The target was vanillate O-demethylase oxidoreductase from Mycobacteriales: MITSPRSSRRPSPSPRQMVESFEIELRRSGRVVTVPSDRTALSAVRDVLPTAEFDCLRGECGACVAKVLEGIPDHRDTVLSERARQAGKRIILCVSRSATPRLVLDL

The starting design was a 94-residue minibinder: PPNEAFLFDTVIDIEDARKEGKGEADIRAILQRGARYLDRFLEGKPREIRRAFRRIFERIDPSPRVLRRLRRELRRHGYSRRVRFVDHLARAVQ

The predicted pose of the binder on its target:
């Protein structure tokens, strides 16, 4: 009953009607990746930037933080202050997603 | 909020100040406000790390030399996840 695998990193206990994919443009590397609904932004970014850093993978440590140049994050971390979340200038890639179809990151 | 949340608040405030064309005095004020959080944030951390953070926030010295020293000491003492803050601050003050 509560045996969902953690490999997808999706919230499983409550059903979500809307699951969105979005794009990430990596401004400094010149790459674009798609983040499907069943993968984290960090996982998708690491497909093209294998050196992207992480640690806890739970949104608690901040190792995967990236600067947001364009777009609005959908924050799910416990690292940033509420003020920093509302400013939308940083995203914690291992758990957060996007409220817009596209994000541009300074990576 | 976590003890370290003020770090990225500081970076964001500096970035906003630079975008608005504000000067060195405004950046100094932003760092001074961050200093209010240092005692709690630095509790239990090695002396070299404490000294470098205080140099940046209390002495208002976010120079490249001080930032490079902080990065080195964070790595040496196993705080590598805090190295990301140094990267972001360095870009904001440059």
């Amino acid at each position: 009953m509560i045996t969902s695998p953690r490999s997808s990193r999706r919230p499983s206990p409550s059903p979500r009607q809307m699951v969105e994919s979005f794009e990430i443009e990596l401004r400094r590397s010149g790459r674009v990746v798609t983040v499907p609904s069943d993968r984290t932004a960090l996982s998708a970014v690491r497909d093209v930037l294998p050196t992207a850093e992480f640690d806890c993978l739970r949104g608690e440590c901040g190792a995967c933080v990236a600067k947001v140049l364009e777009g609005i994050p959908d924050h799910r971390d416990t690292v940033l202050s509420e003020r920093a979340r509302q400013a939308g200038k940083r995203i914690i890639l291992c758990v957060s997603r996007s409220a817009t179809p596209r994000l541009v990151l300074d990576l | 909020p976590p003890n370290e949340a003020f770090l990225f608040d500081t970076v964001i405030d500096i970035e906003d100040a630079r975008k608005e064309g504000k000067g060195e005095a405004d950046i100094r004020a932003i760092l001074q406000r961050g200093a209010r959080y240092l005692d709690r944030f630095l509790e239990g951390k090695p002396r070299e790390i404490r000294r470098a953070f205080r140099r940046i926030f209390e002495r208002i010295d976010p120079s490249p030399r001080v930032l490079r020293r902080l990065r080195r000491e964070l790595r040496r003492h196993g705080y590598s996840r805090r190295v990301r803050f140094v990267d972001h601050l360095a870009r904001a003050v440059q």

The site consisted mostly of target loops, flanked by strand and helix residues. Binder helix 1 lay against target V79 and S81 and a basic patch formed by K67, R83, K89 and R90. Binder helix 5 covered the target loop around C61 and A63 and reached the acidic E53 and D106. All structures and effects on binding here are computed, so they are presumably reasonable guesses, but none was measured.

The first mutant changed K to E at position 19, in helix 1, where the lysine had sat near the like charge of target K89. Relative to the starting design, predicted affinity was raised. The pose shifted, E19 formed a salt bridge with target K67, and binder F8 settled against target G62 and V79 while I12 took its place on target R90. Trading repulsion for attraction at a basic patch probably explained the gain, and the mutation was carried forward.

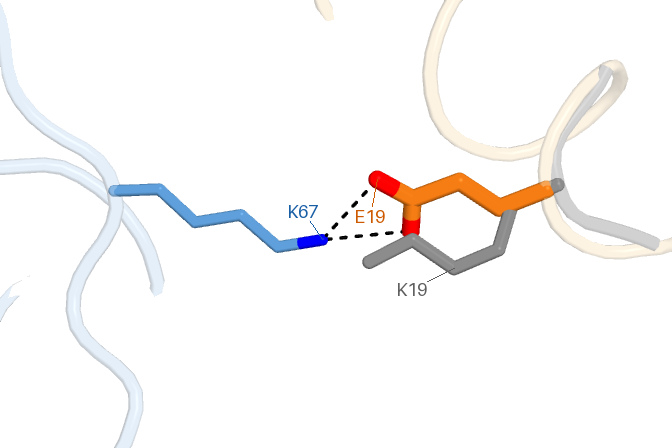
K to E at position 19 beside target K67, with the old binder laid onto the new pose, the old side chain gray, the new one orange and the target blue. Each close-up shows one of several predicted models, with close polar atoms joined by dashes; only those that persist from model to model count as bonds in the text.

Next came D to E at position 16, whose aspartate had formed a salt bridge with target R90. The computed effect on binding, against the best design so far, was detrimental. The glutamate lost that bridge and only grazed target K89. Since the charge was unchanged, the extra methylene probably carried the carboxylate out of position for pairing with the arginine.

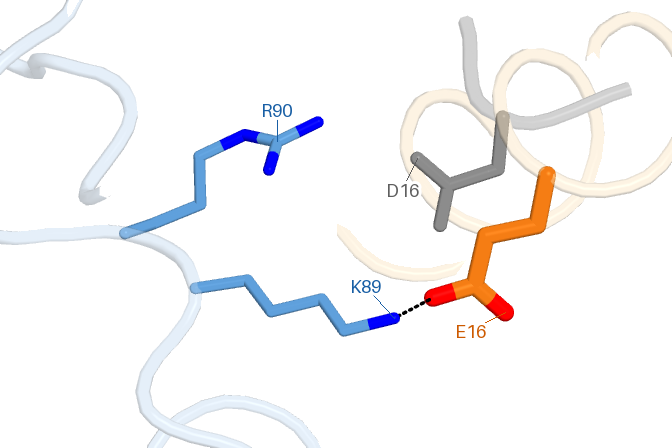
D to E at position 16, with target K89 and R90.

The mutation I to V at position 12 shortened a side chain that had rested on target R90. Frankly, this mutant looked like a large step backward in the prediction. Valine still lay against the same arginine, so the contacts did not explain the loss. With one carbon fewer, it may have covered the aliphatic part of that side chain less fully.

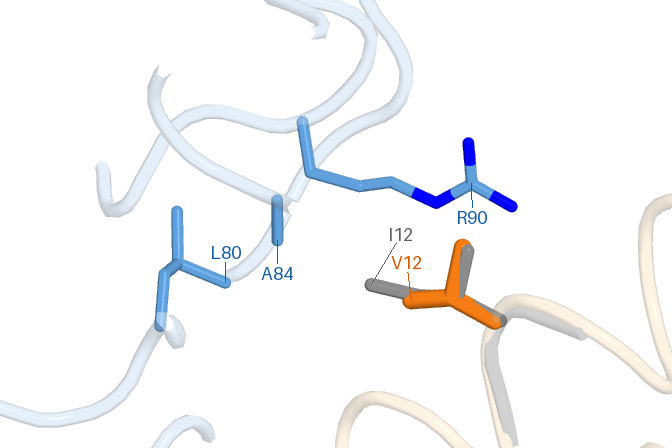
I to V at position 12, with target L80, A84 and R90.

A to W at position 5 put a large aromatic group where alanine had touched target S81. Of the two, the best design so far and this mutant, the better predicted binder was the former. Tryptophan met the same serine and found no new partner. Its bulk presumably offered little beside a small polar loop residue and may have been awkward to accommodate.

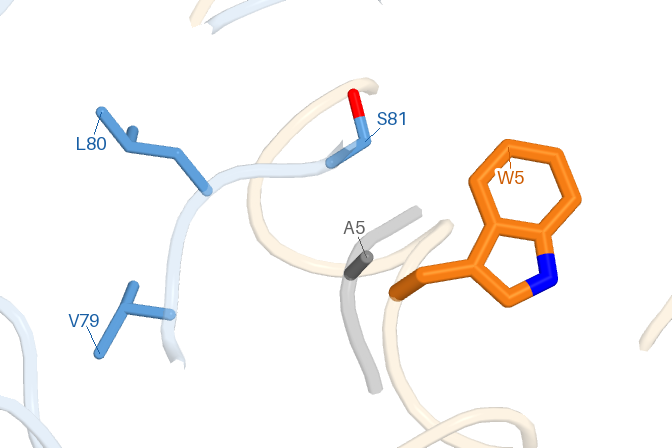
A to W at position 5, with target V79, L80 and S81.

In helix 5, R to K at position 84 replaced an arginine that had bridged to target D55 and leaned on target A63. Modelled binding stayed about level, and the mutation was not kept. Lysine preserved both interactions and also packed against D55, which suggested that the guanidinium group supplied nothing here that another long, positive side chain could not.

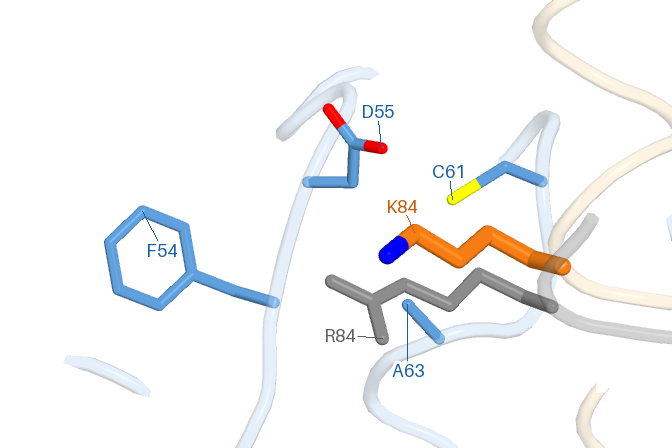
R to K at position 84, with target F54, D55, C61 and A63.

D to Y at position 9 replaced an aspartate that had made a hydrogen bond to target S81 and a salt bridge to target R83. For this mutant, predicted association was strongly disfavored relative to the best design so far. It could not be placed reliably on the target, so its contacts were unknown. A bulky, neutral ring probably could not stand in for a small carboxylate serving both partners.

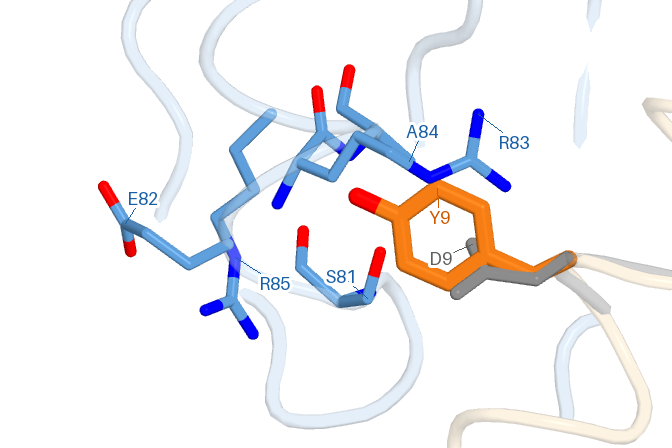
D to Y at position 9, with the mutant laid onto the earlier pose beside target S81 through R85.

Another mutant carried R to A at position 84, trimming to a methyl group the side chain that had paired with target D55 and touched target A63. Relative to the best design so far, computed affinity was raised greatly. The salt bridge was gone, but alanine nestled against target C61 and A63, and binder H88 gained a hydrogen bond to the backbone of A63. A small residue probably let helix 5 fit this loop more closely than arginine or lysine had allowed. The mutation was carried forward alongside E19.

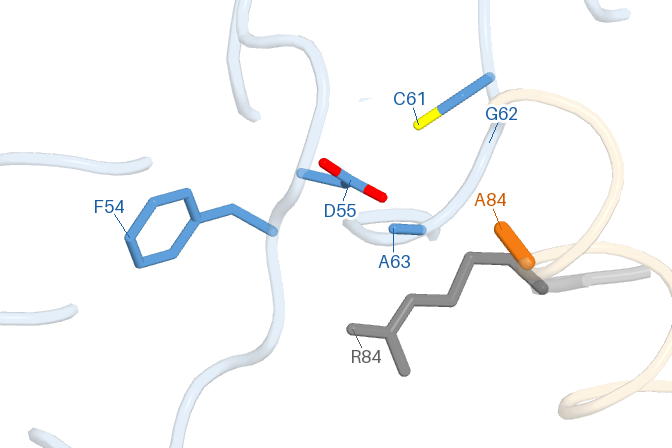
R to A at position 84, with target F54, D55, C61, G62 and A63.

R to H at position 91 altered the helix 5 residue that had formed a salt bridge with target E53. The predicted effect on binding was severely detrimental. Histidine held no stable contact, binder R82 and H88 lost their hydrogen bonds to the target backbone at E60 and A63, and binder A84 left target C61. Being shorter and mostly uncharged, histidine probably could not maintain a link that had helped seat the whole helix.

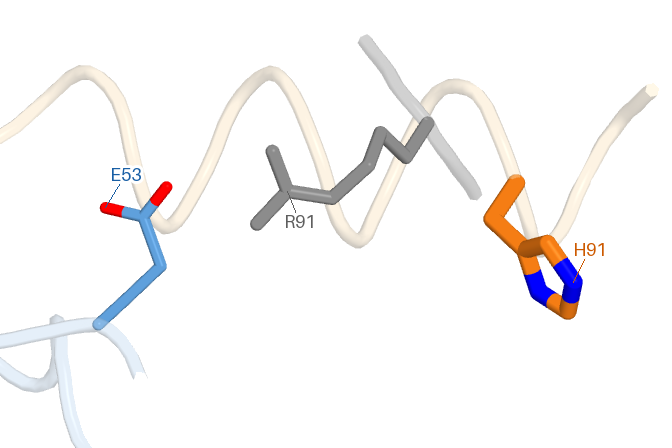
R to H at position 91, with target E53.

Y to H at position 37 changed a helix 2 residue that had made no lasting contact with the target. In the prediction, this mutant looked like an improvement. Histidine made no lasting contact either, so the interface offered no explanation, though an effect on the binder's own fold was possible. H37 joined E19 and A84 in the best design so far.

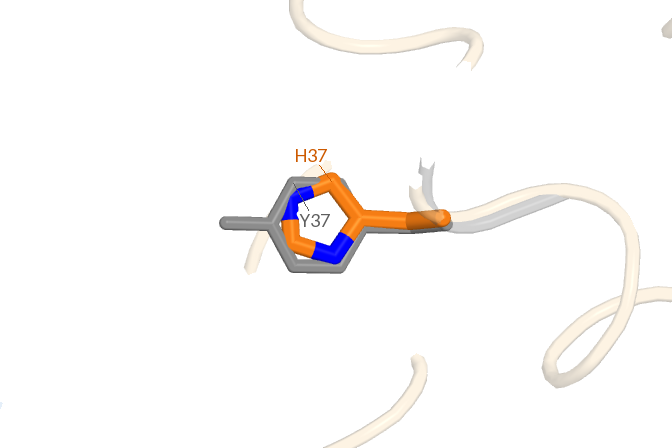
Y to H at position 37, with no target residue near enough to be drawn.

Back in helix 1, D to L at position 13 exchanged an aspartate that had paired with target R83 for a nonpolar residue of similar size. Between this mutant and the best design so far, the latter was the better predicted binder by a wide margin. Leucine found no steady partner. Binder H88 picked up a hydrogen bond to the backbone of target G62, but that apparently could not make up for the missing salt bridge.

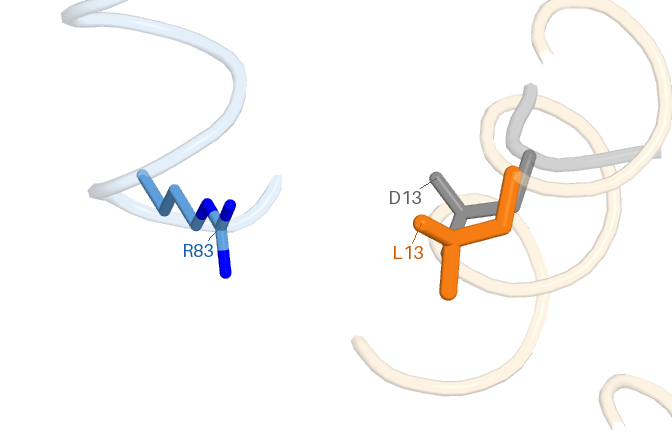
D to L at position 13, with target R83.

I to L at position 12 kept the size of the residue lying on target R90 but moved its branch point. With this mutation, modelled binding dropped sharply. Leucine still touched that arginine, and binder R81 even gained a salt bridge with target E60, so the contacts did not account for the drop. The position seemed sensitive to shape as well as volume.

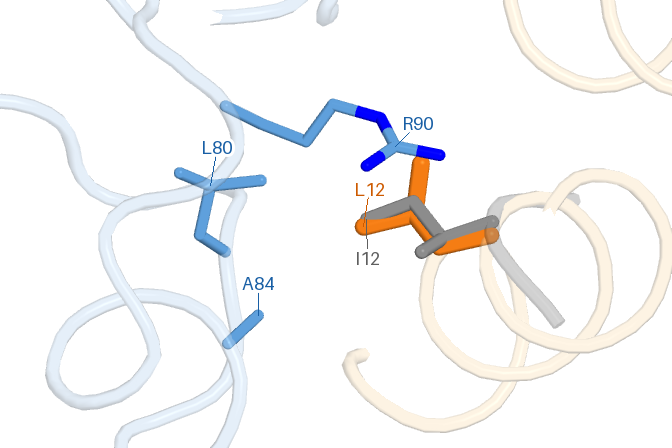
I to L at position 12, with target L80, A84 and R90.

I to V at position 12 was then tried again, now in a binder carrying A84 and H37, whose isoleucine still rested on target R90. Computed association was heavily disfavored relative to the best design so far. As before, valine kept the contact and nothing changed elsewhere. The same result in both backgrounds, together with the leucine result, pointed to a close fit specific to isoleucine.

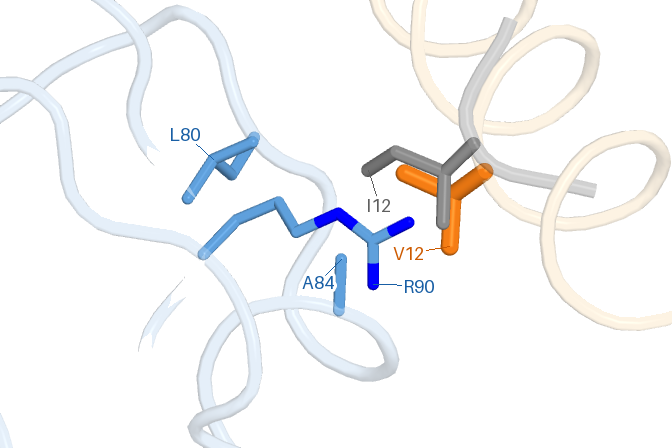
I to V at position 12 in the later background, with target L80, A84 and R90.

F to L at position 8 removed an aromatic ring that had packed against target G62 and V79. Compared with the best design so far, expected affinity was much lowered. Leucine kept V79 and touched target L80 but no longer reached G62, while binder H88 added contacts with target G62 and A63. The ring had probably spanned the gap between the two target loops in a way the smaller side chain could not.

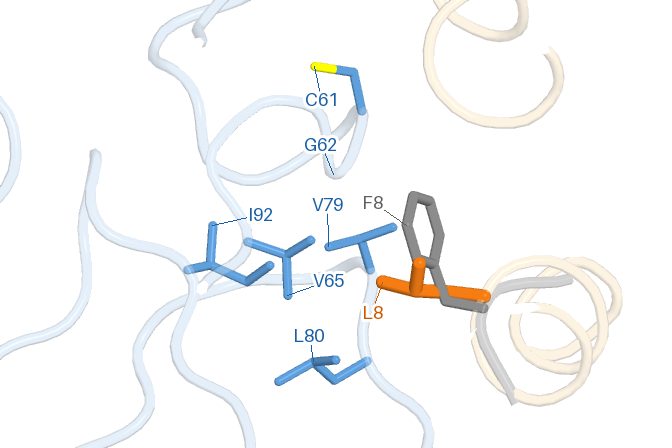
F to L at position 8, with target residues including G62, V65, V79 and L80.

H to Y at position 88 enlarged a residue that had hydrogen-bonded to the backbone of target A63 and lain against target V65. Its effect on predicted binding was strongly detrimental. Tyrosine kept V65 but made its hydrogen bond to target R90, and binder A84 traded target C61 for G62. The longer ring probably could not reproduce the backbone bond and disturbed the fit of helix 5 along the loop.

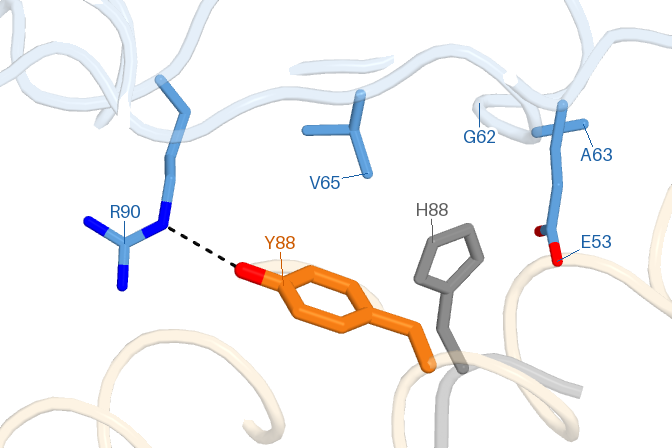
H to Y at position 88, with target E53, G62, A63, V65 and R90.

F to I at position 85 changed a helix 5 residue that had only brushed target C61. Honestly, the modelled mutant looked like a major step backward. Isoleucine brushed C61 just as lightly and binder F8 gained contact with target V65, but binder R82 and H88 lost their hydrogen bonds to the target backbone. The cost was probably indirect: phenylalanine may have supported the helix within the binder better than a beta-branched residue could.

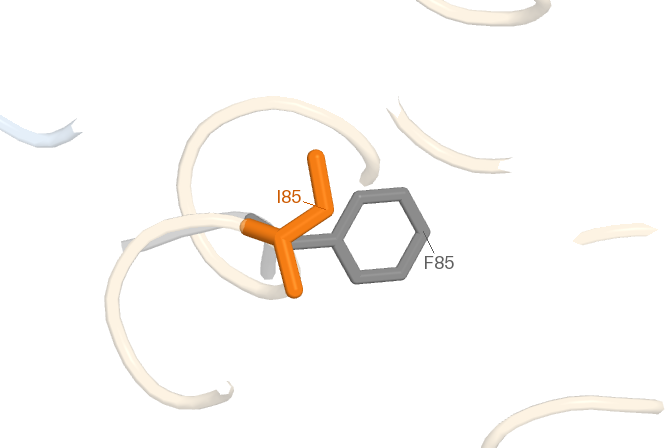
F to I at position 85, with no target residue near enough to be drawn.

H to E at position 88 put an acid in place of the histidine that had engaged target V65 and the backbone of A63. Of the two designs, the best so far remained by far the better predicted binder. The pose shifted, and glutamate kept V65 and formed a salt bridge with target R90. Binder D16 lost its own bridge to that arginine, and the backbone hydrogen bonds from binder positions 82 and 88 disappeared. The new charge pair seemed merely to displace an existing one, and added packing by binder F8 and I12 did not compensate.

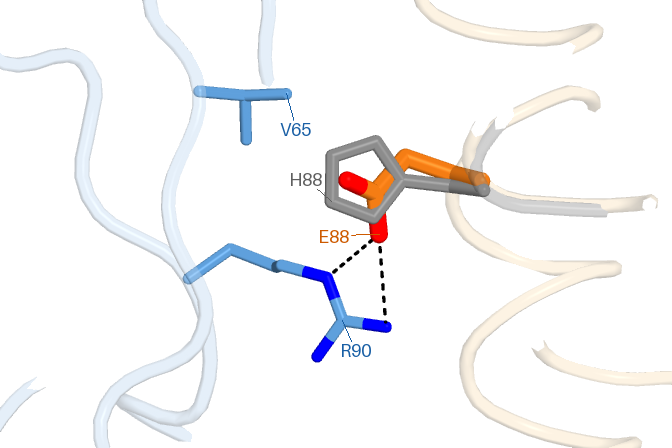
H to E at position 88, with the old binder laid onto the new pose beside target V65 and R90.

The best design overall combined K to E at position 19, Y to H at position 37 and R to A at position 84, and was predicted to bind far better than the start: PPNEAFLFDTVIDIEDAREEGKGEADIRAILQRGARHLDRFLEGKPREIRRAFRRIFERIDPSPRVLRRLRRELRRHGYSRRVAFVDHLARAVQ

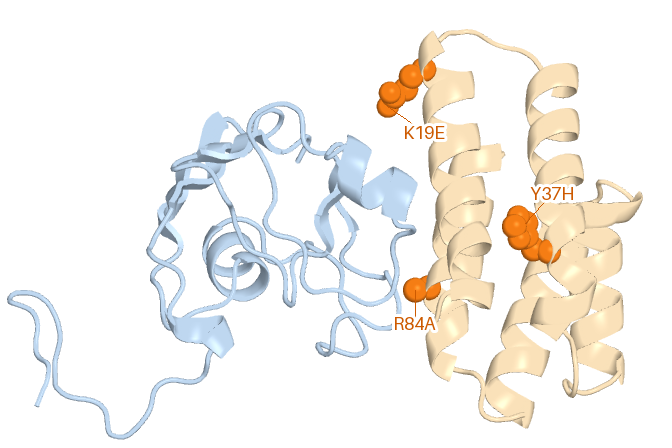
The whole final complex, with the target pale blue, the binder pale orange and the side chains that differ from the start as orange spheres.

On helix 1, the predictions favored an acidic face against the target's basic patch. Binder D9 and D13 paired with target R83, binder E15 and D16 with target R90, and binder E19 with target K67, although E15 was never varied. Reach appeared to matter as well as charge, since position 16 preferred aspartate to glutamate. Among these acids, the predictions favored phenylalanine at position 8 between the target loops, isoleucine over valine or leucine at 12, and alanine over tryptophan at 5.

On helix 5, they favored a close fit to the target loop from E60 to A63, with a small residue at binder position 84, histidine at 88 to bond with the backbone, and arginine at 91 to reach target E53. Binder F85 and H37 were also preferred, despite little or no direct contact. The changes to avoid were a positive charge at 19, uncharged replacements for the acids facing target R83, long basic side chains at 84, and new polar contacts at 88 that came at the expense of its backbone hydrogen bond.